Client: The target is a HEAT repeat domain-containing protein from Coriobacteriales.

Target sequence: MADTDSSQVAGLVEELSGSSRRRRQEVAHKIALAAKSSPEAVAPHAAALIDALFRPEAQTRWEVLDALSSIAGYNPNLVADAFEGAEASLFDDGSATVRLAAFVFLCKLGSSSEERSDEVWPLLDEAIQCYHGDAEYRDMLAALLGLAQGGASAATKEALAARVRFDAESGSGYMKSFSAEILQAIG

Starting minibinder: DELMEAFVSFVLKLSPKSRKYKYLKRFAKNEGFKVDENFSSEILREVYELIKQRWGEEVIREFIANQ

Predicted complex (target, then binder):
């Protein structure tokens, strides 16, 4: 099982640096699915995935960020070097899907330890302010709930609470309900 | 309000291509402000009050302090 999965994944990863845009998108999707079901089989290829964050097509980038997010849940040390690529993706002008995938990845990395939460929080904080009210903001709040529920530092959790408190108390719709859930999780 | 005027002055000096300018414009449009070409001082003062109400003065201080 593991040897067969490792061979299949290695072949897919090689194609991330290939010349075909369509094939890179196809294999990035397959890698993201494999990482979700068997992150341990994909994790050895984290360096190649991090390199692929600089591919030109948005789908390749968000699929790779999804894979990196799965690996972060498995072993965050293997994907900590993705920070620069994720920062670039977080402020991508061309794709909300790339921006959201980066936000989710950084939330997962930050939920893994107090130190990592302190490192990612300035970027998450900027993104909250920049993208408040965007269509993707609901999914950003869902990712922030995960950060609130994890191993983030007390300082990061206090800062997060400050950023959602007005919406939780005075907002409406999803913004109020998700923000209130975040406050409850911080507690 | 010294912080409000510092914010207004800072934004009026920002390049329209800068990350800070683009994101502030996105925020303002999401809140319903009419920002077609450039910010006016009057709109910026209203945006300042909204940011202050939502997130507090420290967010504004960080915005204008970070180069």
């Amino acid at each position: 099982m593991a040897d067969t999965d490792s061979s299949q994944v290695a072949g897919l990863v090689e194609e991330l640096s290939g010349s075909s845009r369509r094939r890179r998108q196809e294999v990035a999707h397959k890698i993201a699915l494999a990482a979700k079901s068997s992150p341990e089989a994909v994790a050895p290829h984290a360096a190649a995935l991090i390199d692929a964050l600089f591919r030109p097509e948005a789908q390749t980038r968000w699929e790779v960020l999804d894979a990196l997010s799965s690996i972060a849940g498995y072993n965050p040390n293997l994907v900590a070097d993705a920070f620069e690529g994720a920062e670039a993706s977080l402020f991508d002008d061309g794709s909300a899907t790339v921006r959201l995938a980066a936000f989710v990845f950084l939330c997962k990395l930050g939920s893994s330890s107090e130190e990592r939460s302190d490192e990612v929080w300035p970027l998450l904080d900027e993104a909250i302010q920049c993208y408040h009210g965007d269509a993707e903001y609901r999914d950003m709040l869902a990712a922030l709930l995960g950060l609130a529920q994890g191993g983030a530092s007390a300082a990061t959790k206090e800062a997060l609470a400050a950023r959602v408190r007005f919406d939780a108390e005075s907002g409406s719709g999803y913004m109020k309900s998700f923000s209130a859930e975040i406050l409850q999780a911080i507690g | 309000d010294e912080l409000m005027e510092a914010f207004v002055s800072f934004v009026l000096k920002l390049s329209p291509k800068s990350r800070k300018y683009k994101y502030l414009k996105r925020f303002a449009k999401n809140e319903g402000f009419k920002v077609d070409e450039n910010f006016s001082s009057e709109i910026l003062r209203e945006v300042y009050e909204l940011i202050k109400q939502r997130w507090g003065e420290e967010v504004i201080r960080e915005f204008i302090a970070n180069q």

Consultant: Every structure and binding effect discussed here is computed, and none is measured.

Client: The first design makes the edit N30P in the binder's second helix. N30 hydrogen-bonds to the target's D134 and to the backbone of H132, and rests against G133. What happens?

Consultant: Predicted binding is much weaker, and the variant has no reliable placement on the target. Proline cannot make the amide's hydrogen bonds to this target loop, and it tends to disrupt helices. Either could explain the loss. The starting design remains the baseline.

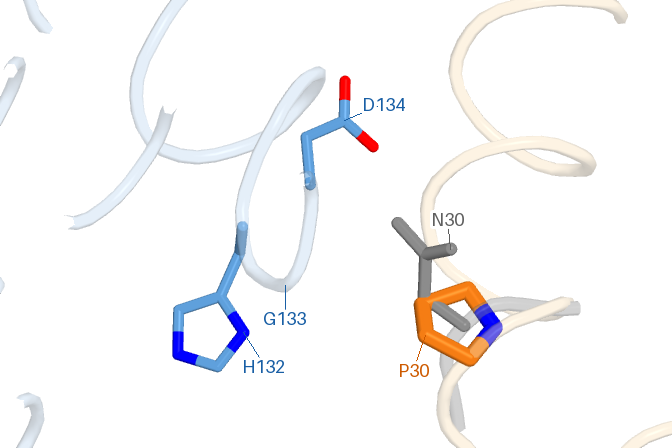
N30P laid onto the baseline's pose near H132, G133 and D134, with the old side chain gray, the new one orange and target residues blue. Here and below, any dashes link polar atoms that lie close in one sampled model; the text counts only contacts that most of the models share.

Client: What about F27Y, in the same helix? The binder's F27 only grazes the target's Q129 and H132.

Consultant: It comes out behind in the prediction, with its binding position uncertain. Such slight contacts don't explain why an added hydroxyl matters. We keep F27.

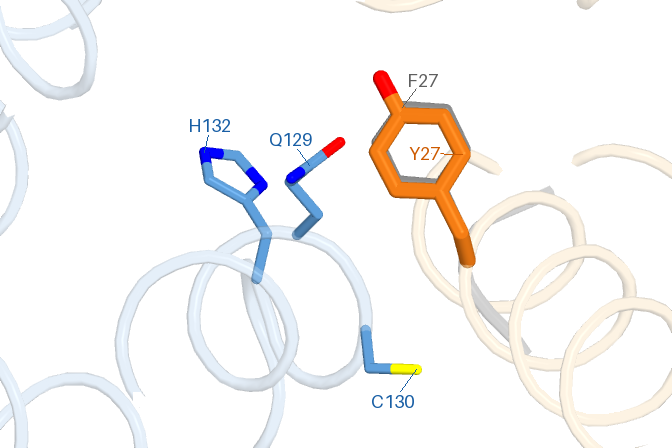
F27Y beside the target's Q129, C130 and H132.

Client: Next is R26V. Also in the second helix, R26 lies against the target's Y131 and forms a salt bridge with D134, though it is near the positively charged R99.

Consultant: That edit is predicted to diminish binding sharply, and no dependable pose emerges. Valine is short and uncharged, so it probably gives up both the salt bridge and the reach to Y131. Any relief from repulsion by R99 appears too small to compensate.

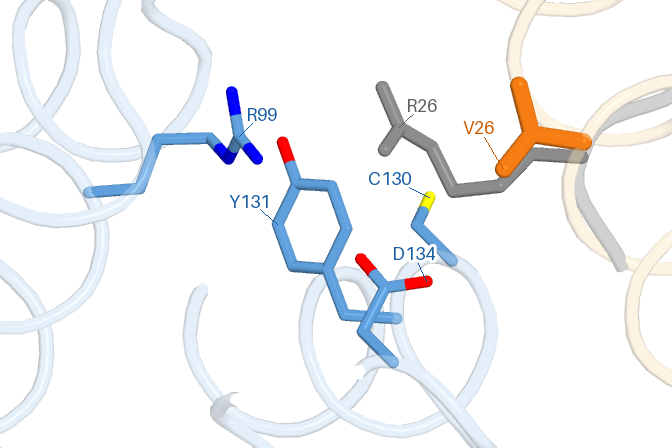
R26V laid onto the baseline's pose, with the target's R99, C130, Y131 and D134.

Client: How does F27L do, replacing the ring that brushes the target's Q129 and H132?

Consultant: Predicted binding is weaker, again without a clear pose. Leucine keeps the hydrophobic character, yet it falls short as tyrosine does. Phenylalanine's particular shape may help organize the binder's own helices, but the target contacts cannot establish that.

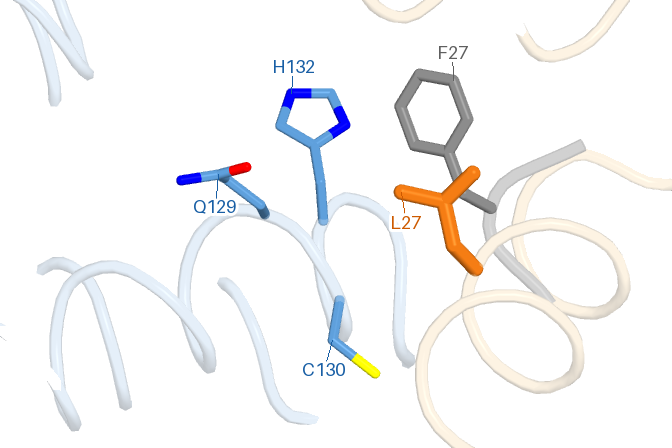
F27L with the target's Q129, C130 and H132.

Client: And R26K? This again replaces the arginine that meets the target's Y131 and D134.

Consultant: It comes out far behind in the prediction, and where it would sit is unclear. Lysine preserves the positive charge, so charge alone seems insufficient. Arginine's flat guanidinium group can offer several hydrogen bonds to a carboxylate while lying against an aromatic ring, which may be what this site needs. The baseline is unchanged.

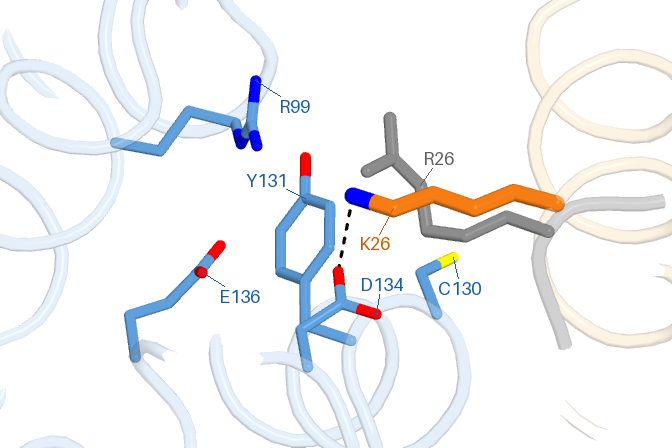
R26K among the target's R99, C130, Y131, D134 and E136.

Client: Now Y23R, a turn earlier in that helix. Y23 packs against the target's F91, C130 and Y131, and hydrogen-bonds to Y131 and the backbone of F91.

Consultant: Predicted binding is stronger, and this becomes the baseline. R23 keeps contact with C130 and now lies along the target's E126, forming a salt bridge with it. The tyrosine's hydrogen bonds and aromatic contacts are gone, so pairing with this acidic residue is apparently worth more. A side chain with many contacts can still have a useful replacement.

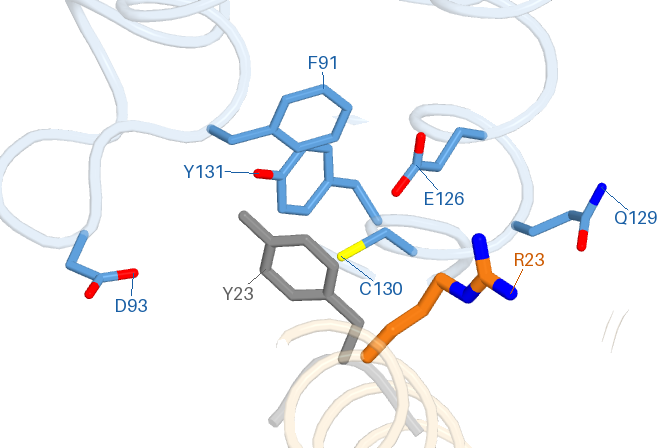
Y23R with the target's F91, D93, E126, Q129, C130 and Y131.

Client: What does E31N do on that baseline? The binder's E31, in the second helix, makes only a glancing contact with the target's H132.

Consultant: Predicted binding is essentially unchanged. N31 has no consistent contact with the target, so one marginal polar side chain seems to stand in for another. Removing the negative charge brings no evident benefit, and the edit is not carried forward.

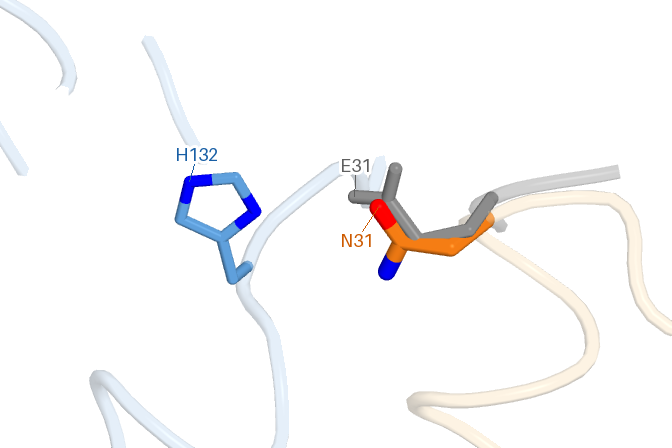
E31N next to the target's H132.

Client: In the third helix there is W55F. W55 packs against the target's Q129, H132 and R163, and donates a hydrogen bond to R163's backbone.

Consultant: This design comes out behind in the prediction. F55 touches the same three residues, and a hydrogen bond to R163 is present, but through the binder's own backbone. Phenylalanine has a smaller ring and lacks tryptophan's indole NH, so it probably fills the site less well and cannot reproduce the side-chain bond. W55 stays.

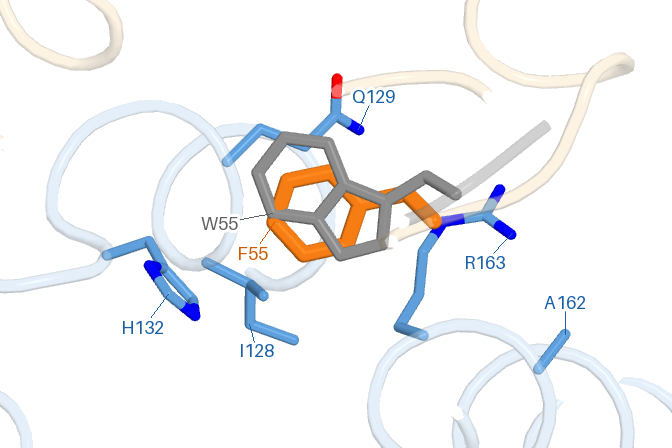
W55F with the target's I128, Q129, H132, A162 and R163.

Client: What about E31H, at the glutamate that just skims the target's H132?

Consultant: The edit is predicted to boost binding, so the baseline now carries both Y23R and E31H. H31 packs against H132 and hydrogen-bonds to it. An imidazole ring offers a flat surface together with hydrogen-bonding nitrogens, which plausibly lets it engage the target's histidine where neither glutamate nor asparagine does.

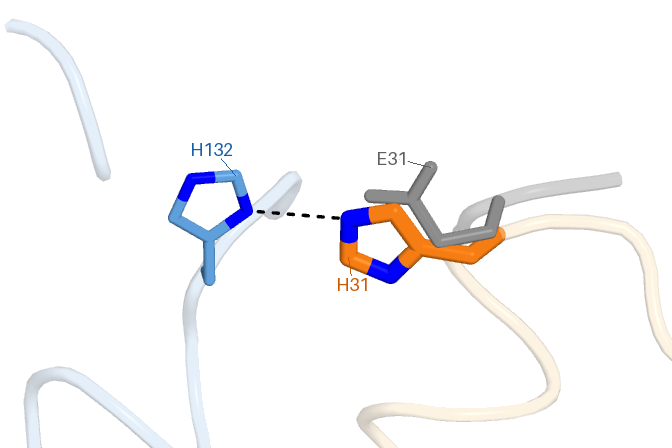
E31H alongside the target's H132.

Client: Take R26W next. In this baseline R26 packs against the target's C130 and Y131, bridges to D134 and remains close to R99.

Consultant: Predicted binding is far weaker, with no trustworthy pose. Tryptophan offers a broad surface but no charge for D134, and its bulk may not fit. Together with valine and lysine, it suggests that this position depends on arginine's combination of reach, shape and charge. We keep R26.

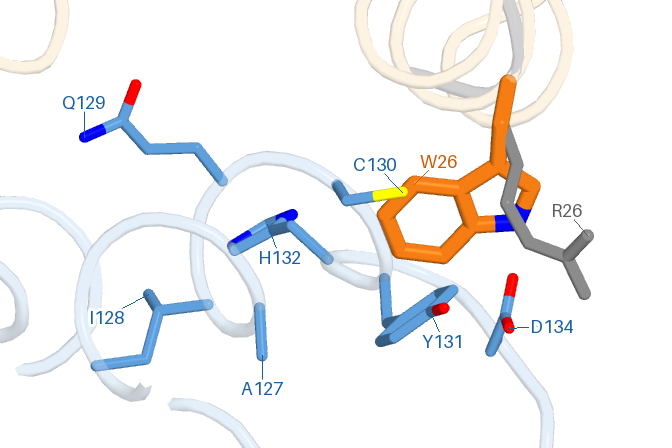
R26W laid onto the baseline's pose, with the target's A127, I128, Q129, C130, Y131, H132 and D134.

Client: How about R54H, in the third helix? R54 packs against the target's H132 and F166, hydrogen-bonds to H132 and forms a salt bridge with D167.

Consultant: It comes out about level in the prediction. H54 retains only the packing against F166. Since the salt bridge and the H132 contacts disappear at no apparent cost, they may contribute little overall, as often happens when water competes for polar groups. The baseline keeps R54.

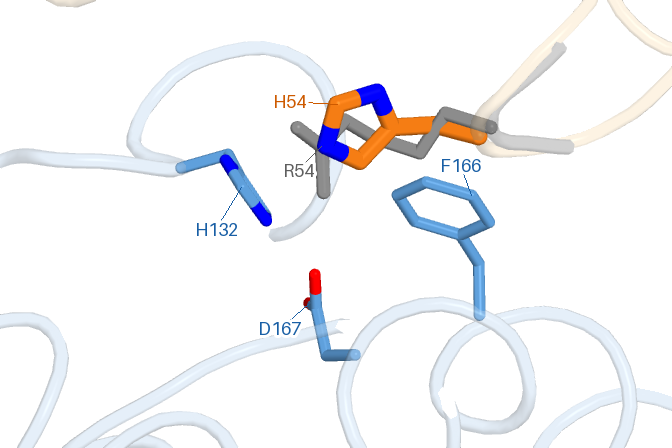
R54H near the target's H132, F166 and D167.

Client: Then R23F. In the current baseline, the binder's R23 lies against the target's E126 and C130.

Consultant: The design falls far behind in the prediction. F23 touches Q129 and C130 but loses E126, and the binder's R19 also loses its salt bridge with the target's E87. Arginine outperforms both aromatic residues tried here, probably because a flexible, positive side chain suits the acidic surroundings. The lost R19 bridge hints that the change also disturbs neighboring contacts. R23 stays.

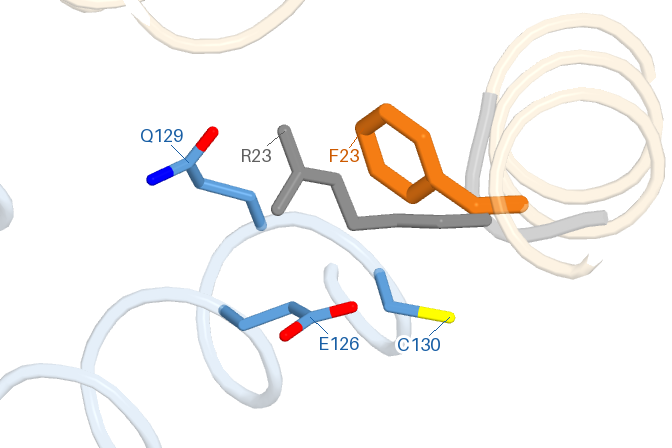
R23F with the target's E126, Q129 and C130.

Client: What happens with R19I? R19, in the second helix, forms salt bridges with the target's E87 and E126 and packs against F91 and E126.

Consultant: It is predicted to diminish binding greatly. I19 makes no lasting target contact, and the salt bridge between the binder's K22 and the target's D93 goes too. Isoleucine is probably too short to reach F91 and has no charge for the two glutamates, which may loosen this end of the helix from the target. The baseline stands.

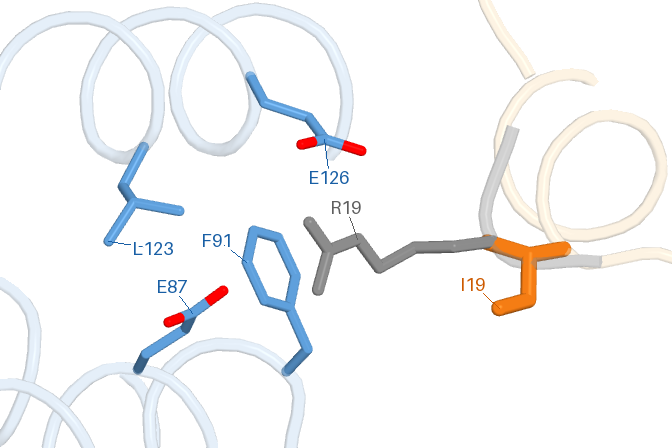
R19I with the target's E87, F91, L123 and E126.

Client: And W55Y, replacing the tryptophan that sits against the target's Q129, H132 and R163 and bonds to R163's backbone?

Consultant: Predicted binding is much weaker. Y55 still packs against Q129 and R163, but it loses H132 and the hydrogen bond. The binder's F27 also stops packing against H132. Tyrosine's hydroxyl points differently from the indole NH and seems unable to substitute for it. Neither single ring matches tryptophan, likely because its larger ring system both spans the site and positions the donor. We keep W55.

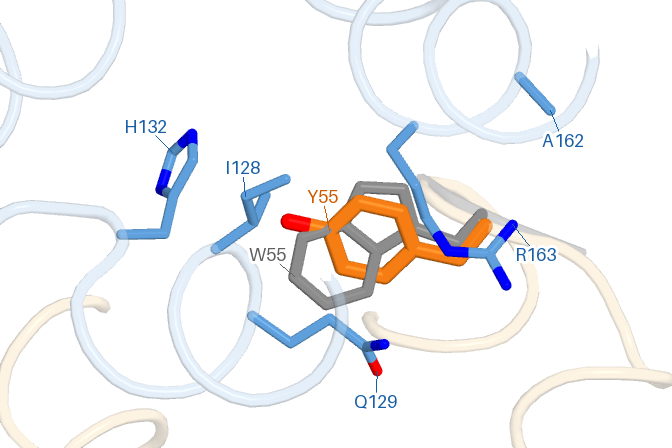
W55Y among the target's I128, Q129, H132, A162 and R163.

Client: What about R54I? It replaces the arginine that contacts the target's H132, F166 and D167.

Consultant: It comes out ahead in the prediction and becomes the baseline. I54 packs only against F166, while the binder's N30 gains packing against the target's D134. A compact hydrocarbon side chain may suit the F166 ring better than arginine or histidine does. That is an inference, because H54 touches the same residue without any gain.

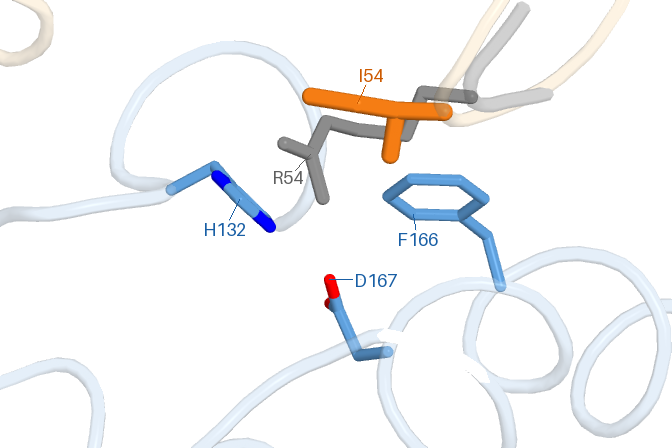
R54I beside the target's H132, F166 and D167.

Client: Which design is best overall?

Consultant: The one combining Y23R, E31H and R54I. Its predicted binding is much stronger than the starting design's, and its interface is modelled with confidence.

Final sequence: DELMEAFVSFVLKLSPKSRKYKRLKRFAKNHGFKVDENFSSEILREVYELIKQIWGEEVIREFIANQ

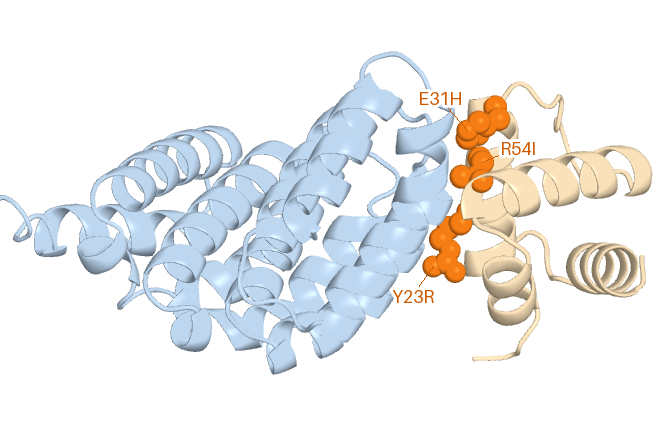
The whole final complex, with the target pale blue, the binder pale orange and the side chains that differ from the start as orange spheres.

Client: So what does this target want from a binder?

Consultant: The predictions favor a row of arginines along the binder's second helix: R19 for the target's E87, E126 and F91, R23 for E126 and C130, and R26 for D134, C130 and Y131. Around the target's H132 loop, they favor a hydrogen-bonding asparagine at binder position 30, histidine at 31 and phenylalanine at 27. In the third helix, they favor tryptophan at 55, spanning the target's I128, Q129, H132 and R163, and hydrophobic isoleucine at 54 against F166. The binder's Q53, V59 and E62 also meet the target, but no edit tests them.

The predictions disfavor proline at 30, isoleucine at 19, the aromatic residues tried at 23, and valine or tryptophan at 26. They also warn against seemingly conservative edits: lysine at 26, tyrosine or leucine at 27, and a smaller ring at 55. Salt bridges appear to differ in value, with those toward the target's E87, E126 and D134 worth preserving and the one to D167 dispensable.